Engineer: The target is the UPF0282 protein Pars_1056 from Pyrobaculum arsenaticum: MEILPVGEESLGVRSMCLYVETRDVRILFDAGVSLAPRRFGLPPHPRELERARSVRGEIVRLAQQADIITVSHYHRDHFTPWYPSVYMATDGETYKKVYGGKKVLMKSPADLNWSQRRRHYGLAKALQEAGAKAVYADGGEWRIGGTVIRASPPLWHGPAGSKTGRVIAFAVSDGEERLVFVPDVEGPVEPEPVAFLEEVKPTVVVVGGPPTYLGWELERALQRLTEIIDIGPHTLVLAHHLLRDLAWREKIEAVLQRAEKRGVRVATYAGLLGRKDELLEAMRRDLYAAEPAAAQPAEEGIDEGD

The starting binder is a nanobody, numbered sequentially along its chain: QVQLVESGGALVQPGGSLRLSCAASGFTFSEYTMRWYRQAPGKEREWVAGISRGGSYTSYEDSVKGRFTISRDDARNTVYLQMNSLKPEDTAVYYCAAYYYDESGTYYDYWGQGTQVTVSS

A model of the two together, with the target as the first chain:
């Protein structure tokens, strides 16, 4: 099993895009990238815009090689939109290059809020126009040669009852490695993501960590991360929300110490690539302070519901 | 009272090297991003280089990239500009500046008085 990180906050953008290849199948998880329209009262810096375009280029290239593309849920950093966007680095044709002729495993539209329902409807129509073969994947299983793909039932995006809704996780087994991709569970906080992991007994876990930058309760998330470490993967990838905070390592120090004691490697996407973390959103004030602001393209007249 | 004092400006031959220093006082230096600017006679002041808090991010104007290096020593409250392969067009008064962005995106800046760099044969 080959694992190629594509986009994440440690690579300078909002994303969890991951490319996984077995001898039987090539999977691109969550082909999305975005930038926070406002952080610290500031729009994206030119360096963030450049990085989003670079990551979008890699997403397009790898999507063309992929057999299967996933959509774990309907947040803009987890899929490619059908419309042009400066902050998602798309034109009106990008979605055809990503999804054209592909099998797409996507979360069912059950229990979506109004905004996510509109995004689901738009994406489903765009996938049909692109000639993609979309399937609602919740709780499903697919065997491709010696590779097995499983989708979880819906899991909470953070605490139960959160307006952020639900996501699906994906497990991939090739007989030697068992990777589980667990996006946007924000820790996790709820027990159900851990129960799914315990059932799979993964060798590699890729999990959306807690949003430490928001000042939310961490105790439950730290407990869940400890439980994941105790399952005994050789590698735990802590991704996404926690990497929007420059102080993330300090805030989860107890988890990092337990992982070291248990011989579990903890990494970011940048760490898997042998690179330093580049937390550009968390550094936005520092980027603006270090070099003069230039005129920037902006997404005027575009709201989250588009 | 905030003070930024530049030093190290000199007359130097083309191809030579020079190191500028800027000593800061009256504020918590480690919380500020530092920049170098320059102003040639009859021209507008232009940005040259910047360094973030903690030194993790540096940025340079295109004409100095690869020749100039910005650094900081927070223990000495000092920012430096190492200038190599100097050219006559680098002749200017060099200023250091301190920048701070608050949580709302409003910025505040402080400026030094400058130090003269002259590059001529």

Where does it sit?

Analyst: On the target's helical stretch around M283 to A290, the following loop residues E291 and P292, and nearby F40, L42 and R47. Every structure and binding change here is a computational prediction, not a measurement.

Engineer: What does E61A do? This nanobody framework glutamate has no lasting contact with the target.

Analyst: Predicted binding is unchanged, so the starting sequence remains the working design. Alanine makes no contact either, which probably explains the tolerance.

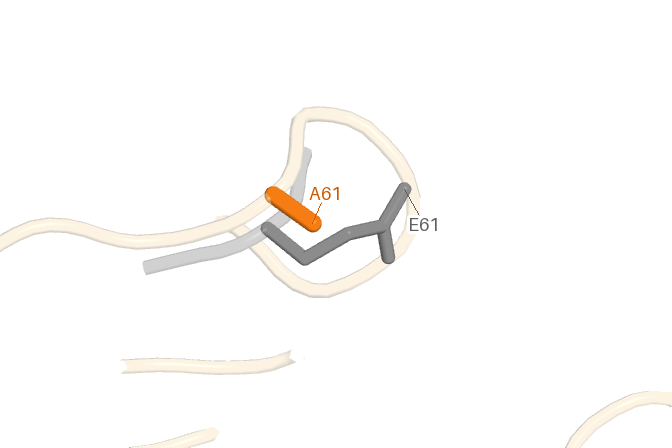
E61A is shown with the old side chain gray and the new one orange; target residues, otherwise blue, are too distant to appear. Each close-up shows one of several predicted models, with close polar atoms joined by dashes; the text counts only contacts that most of the models share.

Engineer: And T106K, at a CDR3 threonine that doesn't engage the target?

Analyst: Predicted binding is improved, and this mutant becomes the working design. The lysine finds no stable partner, so contacts don't explain the gain.

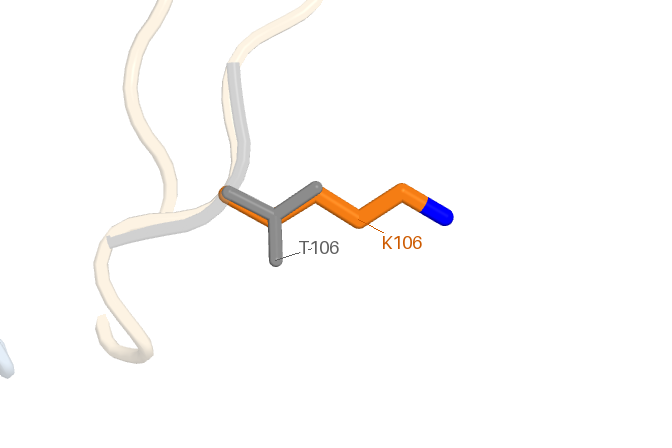
T106K is shown, with no target residue near enough to draw.

Engineer: Next come G50Q and Y101L. G50 in CDR2 grazes target A290, while Y101 in CDR3 lies against target L42, R285, Y288 and A289.

Analyst: Predicted binding is greatly reduced, and both are dropped. The nanobody can't be placed reliably. Glutamine may crowd the helix, or leucine may fail to replace the broad aromatic surface; the pair doesn't tell us which.

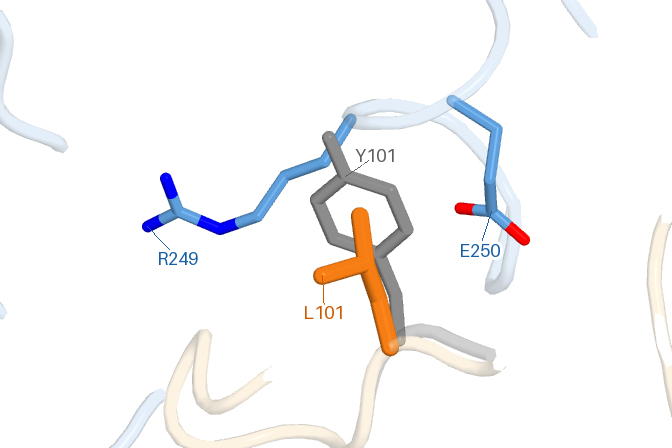
Y101L is shown with target R249 and E250, the old binder overlaid on the new pose.

Engineer: What about R35W with Y99I? R35 in CDR1 hydrogen-bonds to the backbone of target Y288 and A289 and touches P292. Y99 in CDR3 rests on target A289.

Analyst: This mutant is set aside with sharply reduced predicted binding. No dependable pose emerges. Tryptophan probably can't reproduce arginine's hydrogen bonding, though losing the ring at 99 could also matter.

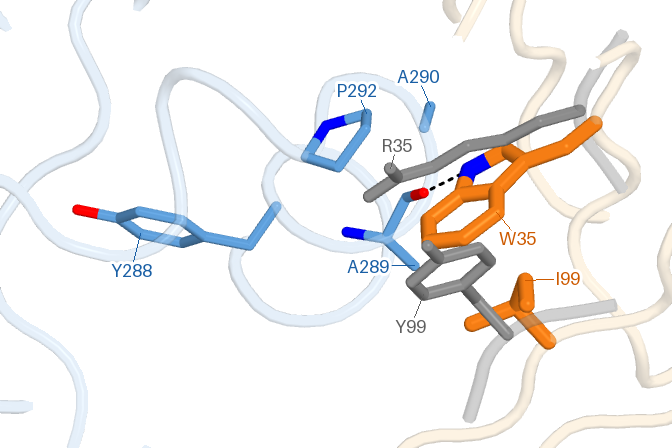
R35W and Y99I are shown with target Y288, A289, A290 and P292.

Engineer: Then T33N with K106T? T33 in CDR1 sits against target A289 and A290, and K106 has no regular partner.

Analyst: Predicted binding is reduced, so neither is kept. Asparagine retains the A289 contact but loses A290. It may fit that small nonpolar patch poorly, but undoing the earlier lysine substitution could account for the decline by itself.

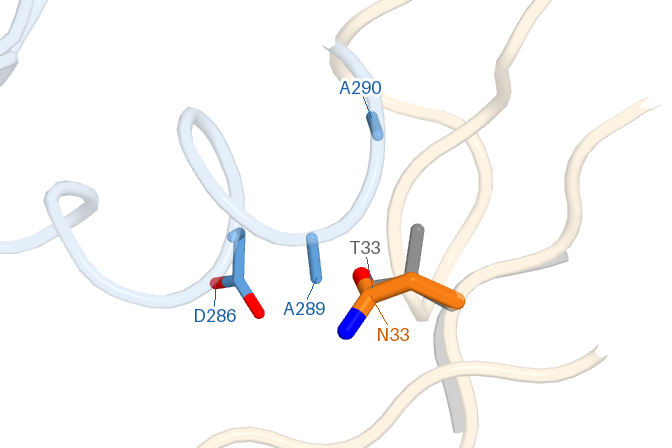
T33N is shown with target D286, A289 and A290.

Engineer: Suppose that same threonine gets T33A, alongside K65R and K106T. Framework K65 lies near the positively charged target R47.

Analyst: Predicted binding is greatly improved, and all three enter the working design. Alanine keeps both target alanine contacts, and R65 no longer stays near R47. Binder R35 gains contact with target A290, and binder R53 packs against its salt-bridge partner, target D286. A smaller residue at 33 may let the helix settle closer, and charge repulsion may ease, but neither effect is isolated.

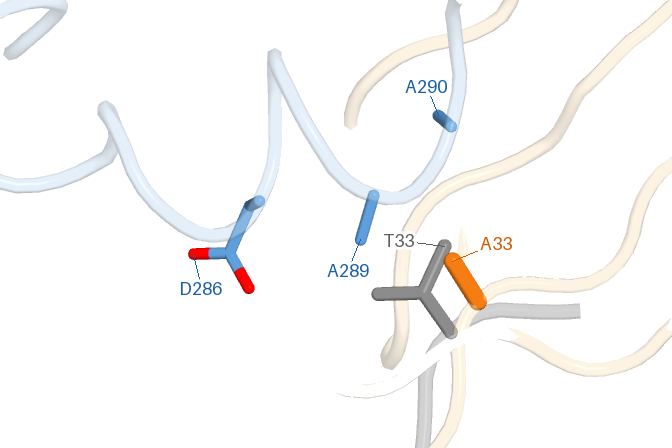
T33A is shown with target D286, A289 and A290.

Engineer: How do E31D and S56T fare? E31 in CDR1 makes no sustained contact, and S56 in CDR2 just brushes target M283.

Analyst: They leave predicted binding unchanged and aren't adopted. Aspartate stays unengaged and threonine still only brushes M283, as one might expect of conservative substitutions at the rim.

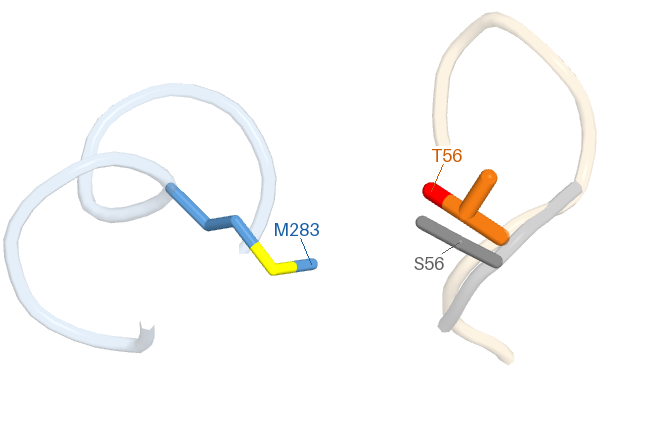
S56T is shown with target M283.

Engineer: And S56T with D62R, reversing the charge of a framework residue outside the contact area?

Analyst: Predicted binding is about the same, so the working design stands. R62 finds no partner. Packing is lost between binder R53 and target D286, and between binder Y57 and target R47, apparently at little cost.

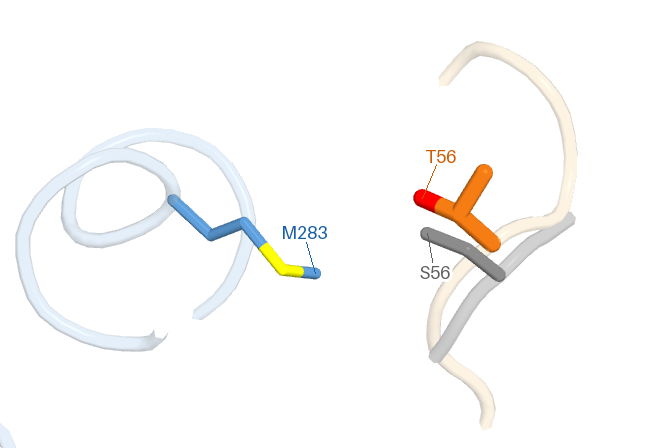
S56T is shown beside target M283.

Engineer: Now take A33G, Y99W and T106K. A33 meets target A289 and A290, Y99 meets A289, and T106 has no steady contact.

Analyst: Predicted binding is slightly improved, making this the working design. Glycine only skims A289, tryptophan rests against it, and lysine remains free. Binder S52 now meets target D286, while R53 and Y57 lose the same packing as in the previous mutant. Less bulk at 33 may complement more at 99, but no single substitution can take the credit.

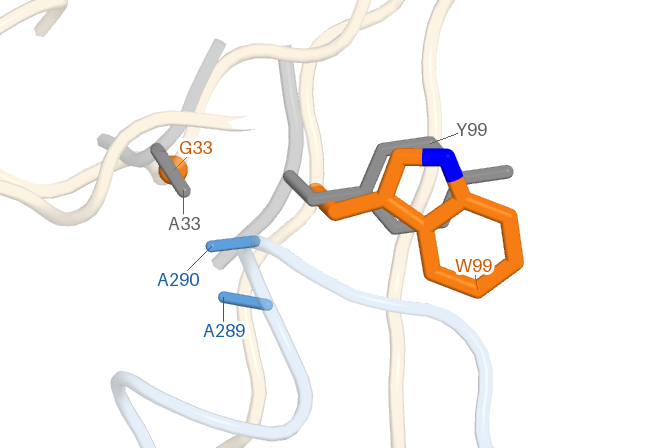
A33G and Y99W are shown with target A289 and A290.

Engineer: What if W99Y and K106T undo two of those, with S56T added? W99 contacts target A289, S56 is at the fringe of target M283, and K106 is unpartnered.

Analyst: Predicted binding is essentially unchanged, and the mutant isn't retained. The new residues make similar contacts. Neither tryptophan nor lysine seems essential here, so lysine's earlier benefit may depend on the surrounding sequence.

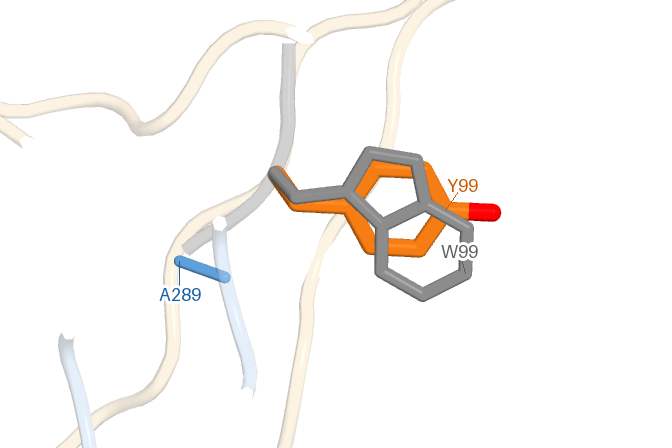
W99Y is shown with target A289.

Engineer: And the same S56T and W99Y with E61K, at the noncontacting framework glutamate?

Analyst: The working design stays, since predicted binding is unchanged. Tyrosine still meets target A289 and K61 engages nothing, suggesting that charge at 61 matters little.

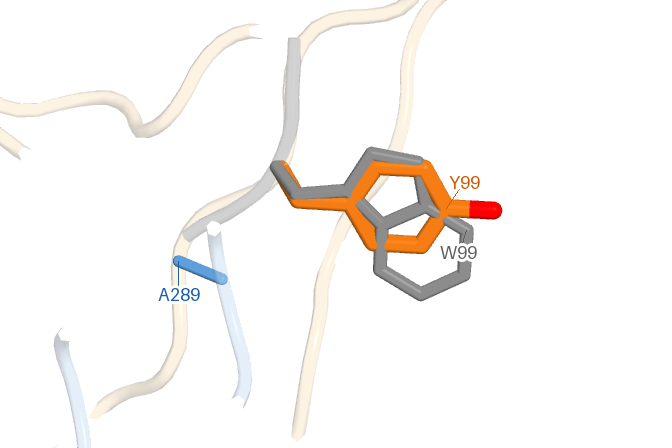
W99Y is shown beside target A289.

Engineer: What happens with G50F and S52H in CDR2? G50 lightly touches target A290, and S52 sits against target D286.

Analyst: Predicted binding is severely reduced, and both are discarded. The resulting pose is too uncertain to read contacts from. Both mutants that enlarge G50 fare badly, which suggests limited room, although each carries a second substitution that could be responsible.

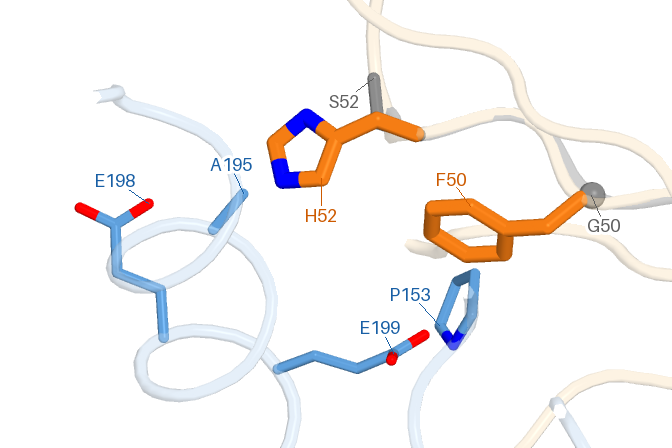
S52H and G50F are shown with target P153, A195, E198 and E199, the old binder overlaid on the new pose.

Engineer: How about E61A with W99Y, pairing the unengaged glutamate with the ring on target A289?

Analyst: Predicted binding holds level, so neither carries forward. Tyrosine keeps the A289 contact, and binder Y57 regains packing against target R47. Either aromatic ring appears adequate for covering alanine's methyl group.

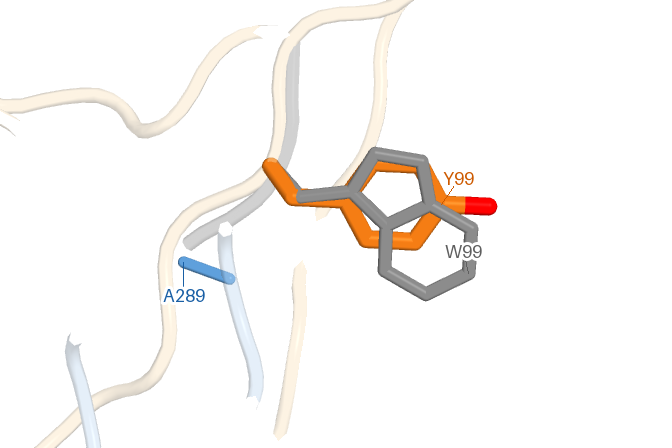
W99Y is shown with A289 of the target.

Engineer: And E61A with S56T, at the serine that grazes target M283?

Analyst: Predicted binding is unchanged, as is the working design. A61 makes no contact and T56 hardly reaches M283, so both positions look peripheral.

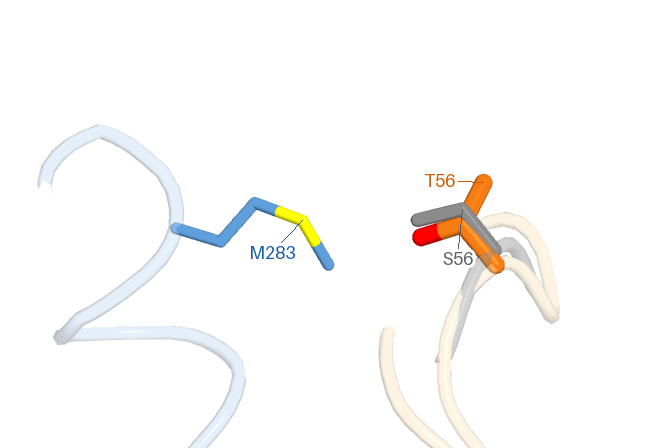
S56T is shown with M283 of the target.

Engineer: Which design is best overall?

Analyst: The one carrying T33G, K65R, Y99W and T106K relative to the start. Its predicted binding is greatly improved, and its interface is modelled with confidence: QVQLVESGGALVQPGGSLRLSCAASGFTFSEYGMRWYRQAPGKEREWVAGISRGGSYTSYEDSVRGRFTISRDDARNTVYLQMNSLKPEDTAVYYCAAWYYDESGKYYDYWGQGTQVTVSS

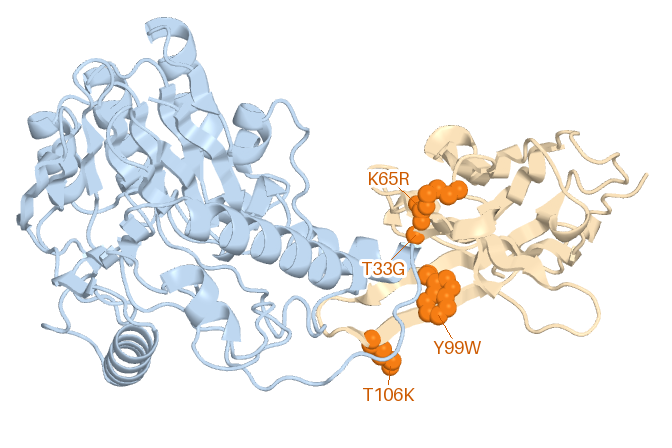
The final complex is shown with the target pale blue, the binder pale orange and side chains that differ from the start as orange spheres.

Engineer: So what does this target want from a binder?

Analyst: The predictions favor hydrogen-bond donors for the backbone at the helix end: binder R35 reaches target Y288 and A289, and binder W47 reaches A290. Hydroxyl-bearing binder residues Y57 and S59 hydrogen-bond to target E291, with Y57 also bonding to R47. Binder R53 supplies a positive charge for target D286, and binder G105 pairs backbone to backbone with target F40. Of these, only R35 is varied, so their roles rest mainly on the modelled structure.

They also favor aromatic cover from binder Y101 and from tyrosine or tryptophan at 99, together with small residues facing the helix: alanine or glycine at 33, glycine at 50 and serine at 52. Binder positions 31, 56, 61 and 62 tolerate the substitutions tried without benefit. On the evidence of paired substitutions, the predictions argue against adding bulk at 50 and 52, or giving up R35 and the rings at 99 and 101.